# Mutational analysis of a nanobody interface with ZapD

The target is ZapD, an FtsZ-interacting cell division protein from Pseudomonadaceae. The site combines a largely helical surface, bearing both hydrophobic and polar side chains, with neighbouring strands and a polar loop.

Target sequence, possibly a single domain: MSDWVDALYRCCDGVLSGDQALIGQLRDAGFDCREGCWSFRLPALHAWLIDQTATRNEPDYPSFLQRLYASDLNARLARQGAQIVIADNRGKVSESLYRLQRQP

Starting nanobody (VHH): EVQLVESGGGVVQPGGSLRLSCAASGFTISDYIMYWYRQAAGIERELIASIFDDGVTWYVKSVKGRFTISRDNSENTMYLQMNSLRAEDTGLYYCAKSLVPFPPIGQLPTLDNLYWGQGTLVTVSS

Co-folded model of the target and the binder:
Amino acid sequence: MSDWVDALYRCCDGVLSGDQALIGQLRDAGFDCREGCWSFRLPALHAWLIDQTATRNEPDYPSFLQRLYASDLNARLARQGAQIVIADNRGKVSESLYRLQRQP
Amino acid sequence: EVQLVESGGGVVQPGGSLRLSCAASGFTISDYIMYWYRQAAGIERELIASIFDDGVTWYVKSVKGRFTISRDNSENTMYLQMNSLRAEDTGLYYCAKSLVPFPPIGQLPTLDNLYWGQGTLVTVSS
């Protein structure tokens, strides 16, 4: 059983709550990240999550995409007043910029 | 008007091959996430393959290695190449498209938030 969606949710929660160690790690990995705001492209997010999770089952990128789109992640984030949005639509899911942010 | 028309279904023996087509009109197929579903008698529709707008493909475990999803953007057509067919592959095969070109992350596709073709029947029998 892979639980990387839960791990991603916990990372989102850490960014939203101002976990400075996590925010620092994300900046060191090359992400634009500050308290309450994290921008990423999906291939880079995938690579970072693979590197961060101890896993018996490492999802390849197609499985990552399919499960991410089918997940309840944004519903869970909405319950704490947050969301992942498309910040810069480049016409392709893997080329576009996404952003975790608080709802307006 | 958006239309999805499946074709290529038929009767085939176990171990055989079929190629399904999904001819699309009213939209550009490469702008959307496209899907193949199948439905056996008495069972809910099962997602079996996806192709994302950037060309990334995904397969459910039961068909991975045997089925190949592809598209031809010049013909605005999606395909499903089905090899090594088994009796349990029998069913009605539907193509489907996401409602919007760029659906939100974390929204589970449901039967209500996809646009559906009418299906093509595949029967695998000895």

Residues are numbered sequentially along each chain, not by an antibody scheme, and all mutations are in the nanobody. The structures and binding effects described here are inferred by computation, not observed. Each mutant is built from and compared with the incumbent, the best design so far.

## 1. Asp53 to Trp and Phe102 to Val

Mutating Asp53 to Trp in CDR2 and Phe102 to Val in CDR3 is predicted to be deleterious. Both original residues lie against target Lys92 and Val93, to which Asp53 also hydrogen bonds. The mutant cannot be placed reliably, and the two effects cannot be separated.

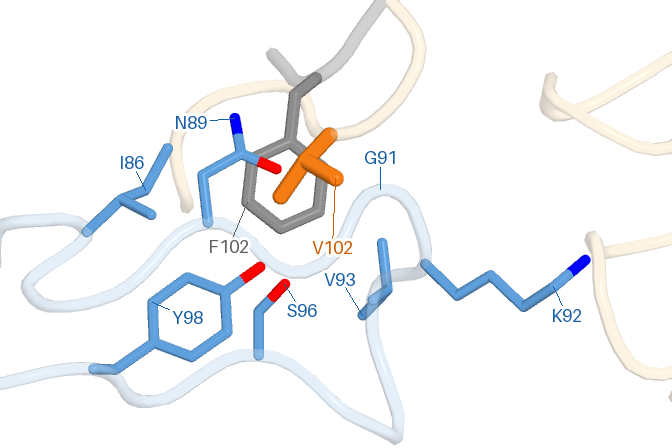
Phe102 to Val near target Ile86, Asn89, Lys92 and Val93, with the old side chain gray, the new one orange and target residues blue. Only one of the repeated predictions is pictured each time, with dashes for its possible hydrogen bonds; a bond that most other predictions lack is treated as absent in the text.

## 2. Asp53 to Gly and Leu108 to Ile

Computed binding goes down with Asp53 to Gly and, in CDR3, Leu108 to Ile. Glycine only grazes target Lys92, while residue 108 shifts from target Ala70 to Ser71 and Asp72. Losing the hydrogen bonds of Asp53 may outweigh the relief of a like-charge approach between framework Arg71 and target Lys92.

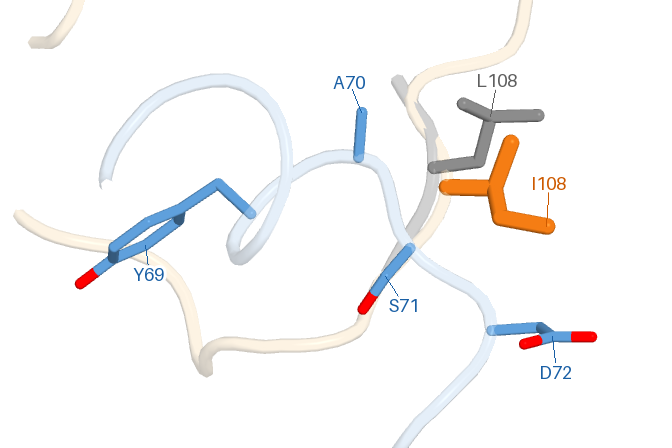
Leu108 to Ile beside target Ala70, Ser71 and Asp72.

## 3. Asp53 to Gln and Pro103 to Leu

The calculation disfavors Asp53 to Gln combined with Pro103 to Leu. Glutamine lengthens and neutralizes the side chain beside target Lys92, and leucine replaces a rigid CDR3 residue resting on target Tyr69. No dependable pose shows which matters more.

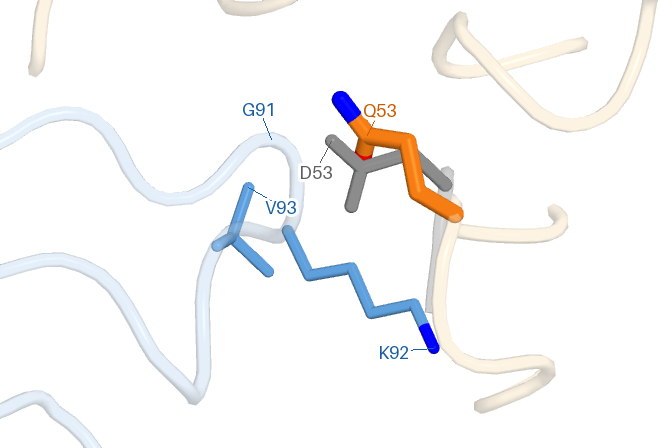
Asp53 to Gln with target Gly91, Lys92 and Val93.

## 4. Phe52 to Asp

Phe52 to Asp, in CDR2, is predicted to be strongly deleterious. The phenyl ring sits among target Leu65, Gln66, Tyr69 and Val93. Although the mutant's placement is uncertain, a short carboxylate is probably a poor partner for this mostly nonpolar patch.

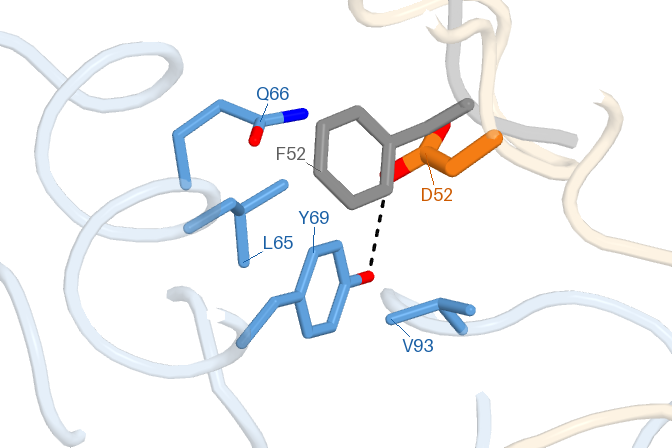
Phe52 to Asp among target Leu65, Gln66, Tyr69 and Val93.

## 5. Asp53 to Val and Ile105 to Tyr

With Asp53 to Val and Ile105 to Tyr, computed binding falls sharply. Ile105, in CDR3, nestles against target Leu68, Tyr69 and Tyr98. Tyrosine may be too bulky there, and valine removes the polar side chain at 53, but no reliable complex confirms either explanation.

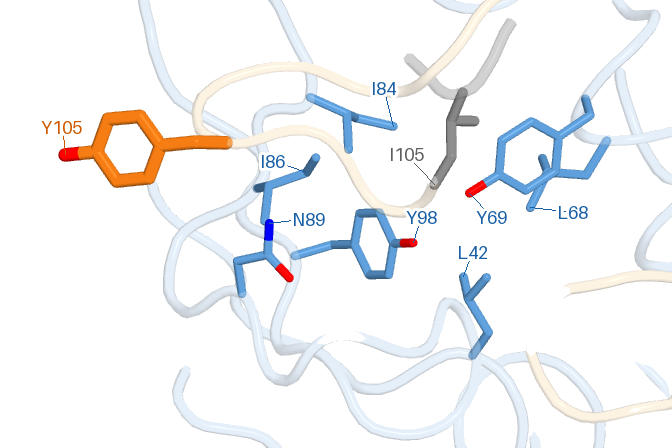
Ile105 to Tyr, overlaid on the incumbent's pose, near target Leu68, Tyr69 and Tyr98.

## 6. Ser30 to Asn and Phe52 to Gln

Ser30 to Asn in CDR1, together with Phe52 to Gln, is strongly disfavored. The resulting pose is unresolved. Since Ser30 only brushes target Lys92, the likelier cause is the exchange of Phe52 for a polar residue, as in mutant 4.

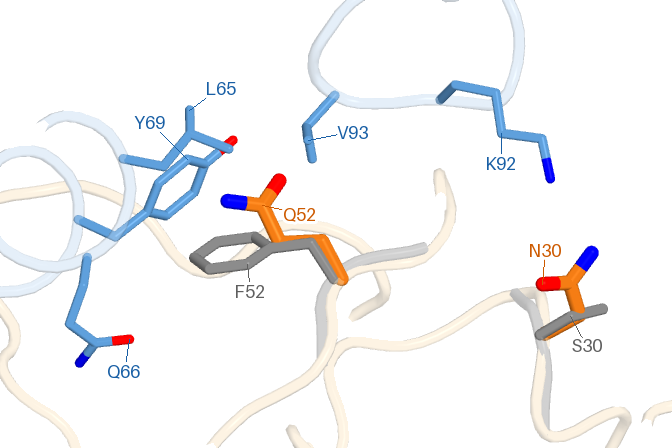
Phe52 to Gln and Ser30 to Asn, overlaid on the incumbent's pose, with target Leu65, Tyr69 and Lys92.

## 7. Ile33 to Met and Ser50 to Asp

Computed binding drops steeply on mutating Ile33 to Met in CDR1 and Ser50 to Asp in CDR2. Ile33 touches target Tyr69, and Ser50 hydrogen bonds to target Gln66. Greater flexibility or a partly buried charge could be costly, although the new contacts cannot be assigned.

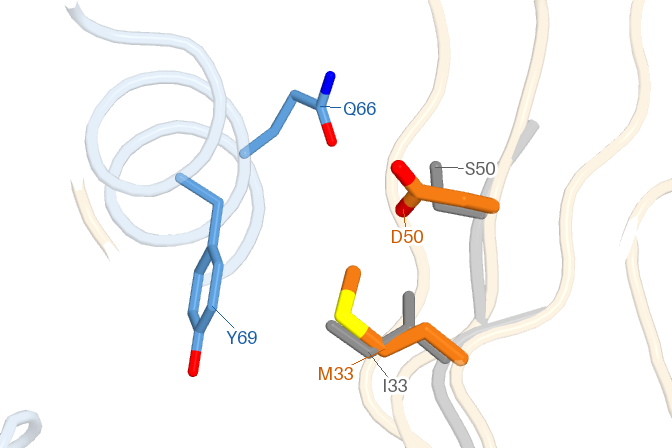
Ser50 to Asp and Ile33 to Met beside target Gln66 and Tyr69.

## 8. Ile105 to Lys and Pro109 to Ile

The CDR3 pair Ile105 to Lys and Pro109 to Ile is predicted to be highly deleterious. In the incumbent, Pro109 rests on target Ala70 and Ile105 has hydrophobic surroundings. Burying a lysine there is a plausible penalty, though the mutant has no trustworthy pose.

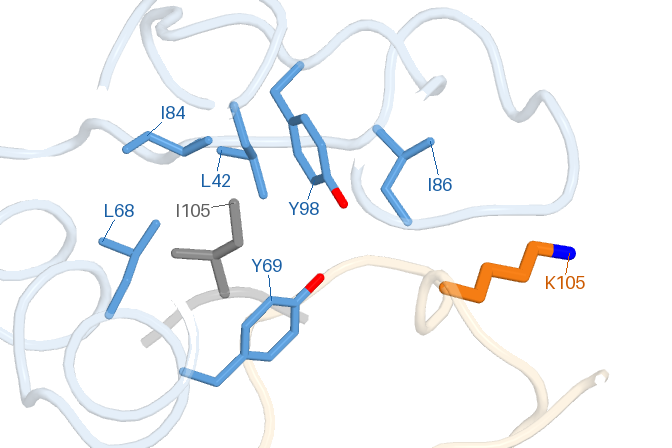
Ile105 to Lys, overlaid on the incumbent's pose, near target Leu68, Tyr69, Ile84 and Tyr98.

## 9. Pro104 to Phe and Leu108 to Met

Pro104 to Phe with Leu108 to Met, both in CDR3, is disfavored by the calculation. Pro104 scarcely reaches target Tyr69, and Leu108 lies on target Ala70. These modest contacts do not explain the result, and the mutant's own remain uncertain.

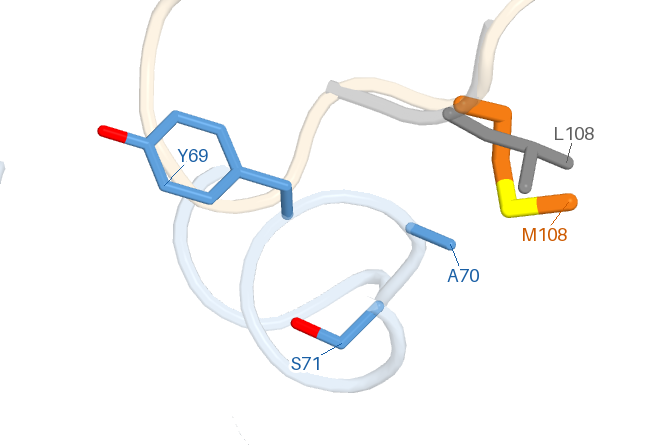
Leu108 to Met near target Tyr69, Ala70 and Ser71.

## 10. Trp58 to Tyr and Pro109 to Ile

Trp58 to Tyr in CDR2, with Pro109 to Ile, is predicted to be beneficial, and both mutations enter the incumbent. Tyrosine preserves aromatic packing against target Pro62, Ser63 and Gln66, while Ile109 reaches target Tyr69 as well as Ala70.

Elsewhere, framework Leu47 meets target Gln66, Ile105 reaches target Ile84, and Gly106 gains a backbone hydrogen bond to target Asn74. Gln107 loses its backbone bond to target Tyr69, and Leu108 leaves target Ala70. The interface appears to resettle, and neither mutation can be credited alone.

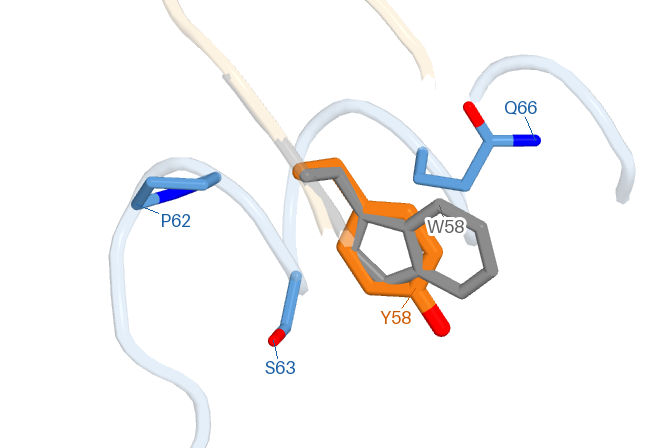
Trp58 to Tyr against target Pro62, Ser63 and Gln66.

## 11. Asp54 to Leu and Pro103 to Leu

The calculation strongly disfavors Asp54 to Leu, in CDR2, with Pro103 to Leu. Asp54 touches target Lys92 and hydrogen bonds to target Ser94, which a leucine side chain cannot do. Removing the proline from target Tyr69 may also contribute, but the complex is too uncertain to tell.

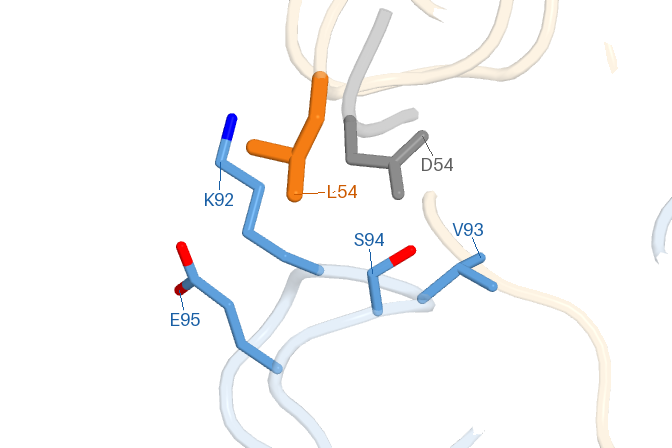
Asp54 to Leu beside target Lys92, Val93 and Ser94.

## 12. Val56 to Ile and Tyr58 to Thr

Val56 to Ile and Tyr58 to Thr, both in CDR2, greatly reduce computed binding. Val56 contacts target Tyr61, Pro62 and Leu65, next to the patch covered by Tyr58. Threonine may leave that patch uncovered, or isoleucine may crowd the helix; no reliable pose distinguishes these possibilities.

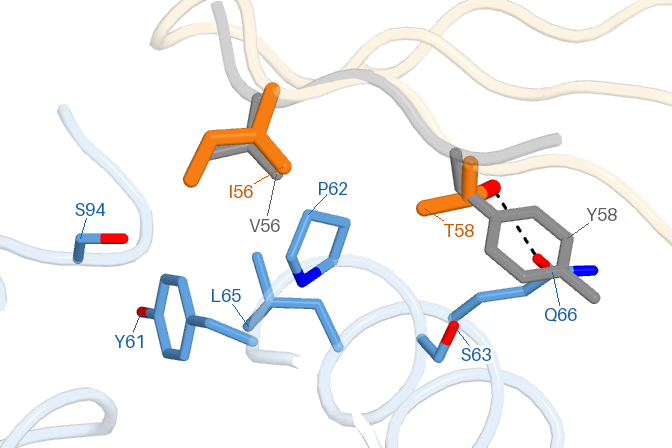
Val56 to Ile and Tyr58 to Thr along target Tyr61, Pro62, Leu65 and Gln66.

## 13. Leu108 to Arg and Asn113 to Ser

Computed binding goes up with Leu108 to Arg and Asn113 to Ser, and both CDR3 mutations are carried forward. Arginine keeps the incumbent's backbone hydrogen bond to target Ser71 and adds packing against target Asp72, whose opposite charge may suit it. Gln107 now touches target Asn74, while Ile109 loses contact with target Tyr69. Residue 113 has no persistent target contact in either form, though an indirect contribution is possible.

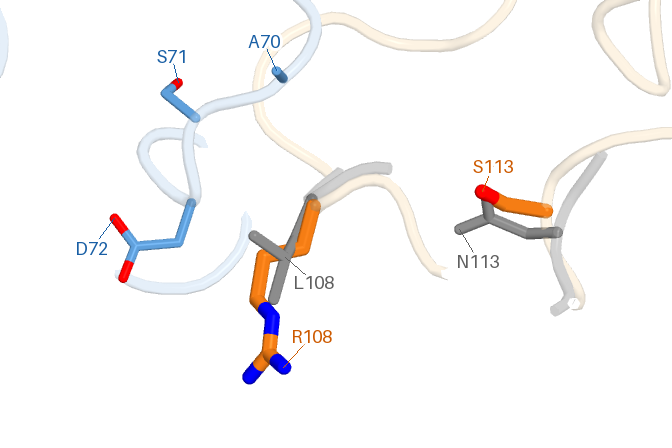
Leu108 to Arg and Asn113 to Ser, shown with target Ala70, Ser71 and Asp72.

## 14. Val56 to Met

Val56 to Met is predicted to be deleterious. Methionine still touches target Tyr61 and Pro62 but no longer Leu65. Phe52 also parts from target Val93, and Asp54 loses packing against target Lys92 and a hydrogen bond to target Ser94. The longer side chain may displace CDR2.

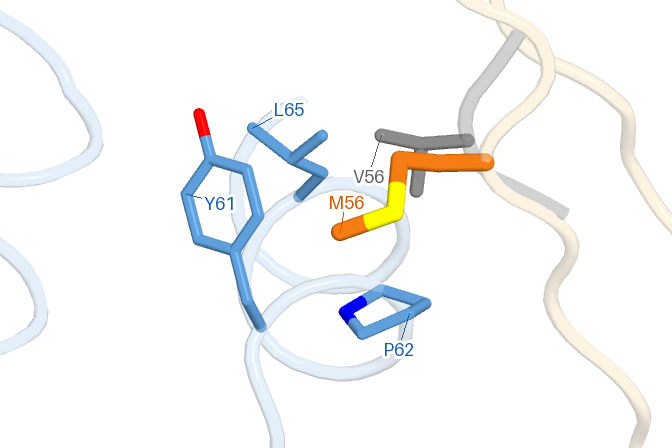
Val56 to Met against target Tyr61, Pro62 and Leu65.

## 15. Phe102 to His

Phe102 to His is strongly favored by the calculation and joins the incumbent. Histidine retains the incumbent's contacts with target Asn89, Gly91, Lys92 and Val93, extends to Ile86, Ser96 and Tyr98, and hydrogen bonds to Ser96. In the nanobody, Pro103 gains a backbone hydrogen bond to target Tyr69, while Gln107 leaves target Asn74. Imidazole seems to suit this partly polar recess by combining a flat ring with hydrogen bonding, neither of which the valine of mutant 1 offers.

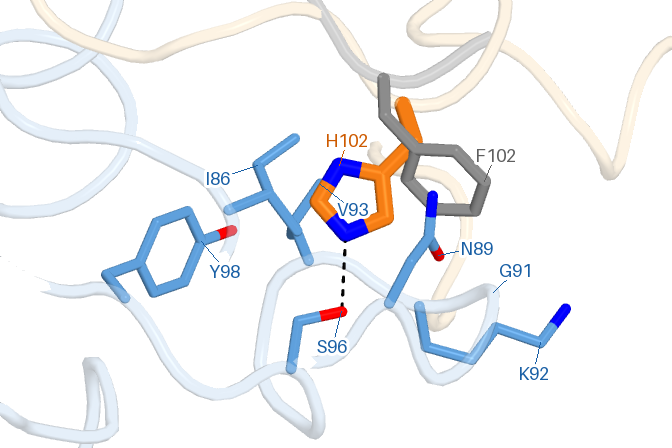
Phe102 to His among target Ile86, Asn89, Val93, Ser96 and Tyr98.

## 16. Pro103 to Leu

Pro103 to Leu alone sends computed binding sharply down. Leucine still touches target Tyr69 but lacks the backbone hydrogen bond, and neighbouring His102 loses its bond to target Ser96 and its packing against Ser96 and Tyr98. Proline probably holds CDR3 in shape, so its loss may also have contributed in mutants 3 and 11.

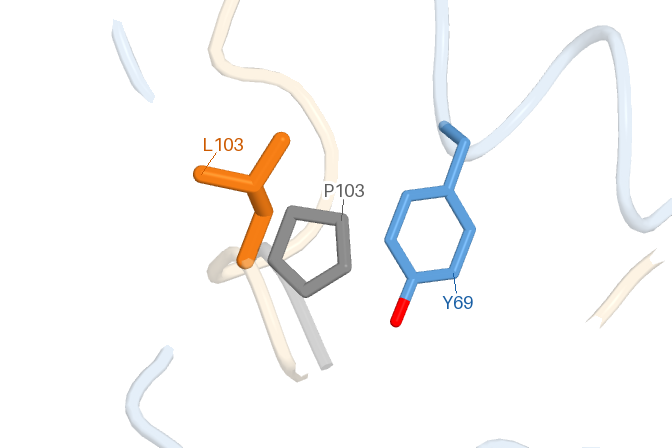
Pro103 to Leu beside target Tyr69.

## The resulting design and the preferences of the site

The best design is mutant 15, whose predicted binding is far better than that of the starting nanobody and whose interface is confidently modelled. It carries Trp58 to Tyr, Phe102 to His, Leu108 to Arg, Pro109 to Ile and Asn113 to Ser.

Final sequence: EVQLVESGGGVVQPGGSLRLSCAASGFTISDYIMYWYRQAAGIERELIASIFDDGVTYYVKSVKGRFTISRDNSENTMYLQMNSLRAEDTGLYYCAKSLVPHPPIGQRITLDSLYWGQGTLVTVSS

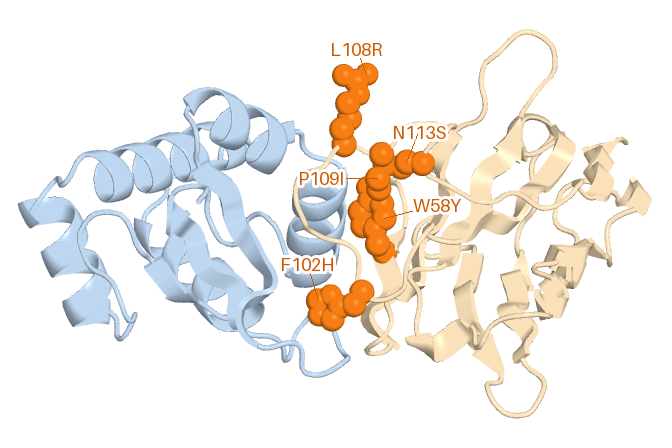
The final complex, with ZapD pale blue, the nanobody pale orange and side chains that differ from the start as orange spheres.

Against the target's helical surface, the predictions favor aromatic or hydrophobic nanobody residues: Phe52, a compact Val56, Tyr58 and an aliphatic Ile105. Facing the target loop, they favor the hydrogen bonding of Asp53, Asp54 and especially His102, supported by a rigid Pro103. Further along CDR3, residues 106 to 108 bond through their backbone and Ile109 covers target Tyr69 and Ala70. The evidence is clearest at positions 52, 56, 102 and 103, which are mutated singly.

The predictions argue against a polar residue at 52, methionine at 56 and leucine at 103. Paired mutations suggest, less firmly, also avoiding the loss of either aspartate, a charge at 50, a small side chain at 58, and a bulky or charged one at 105.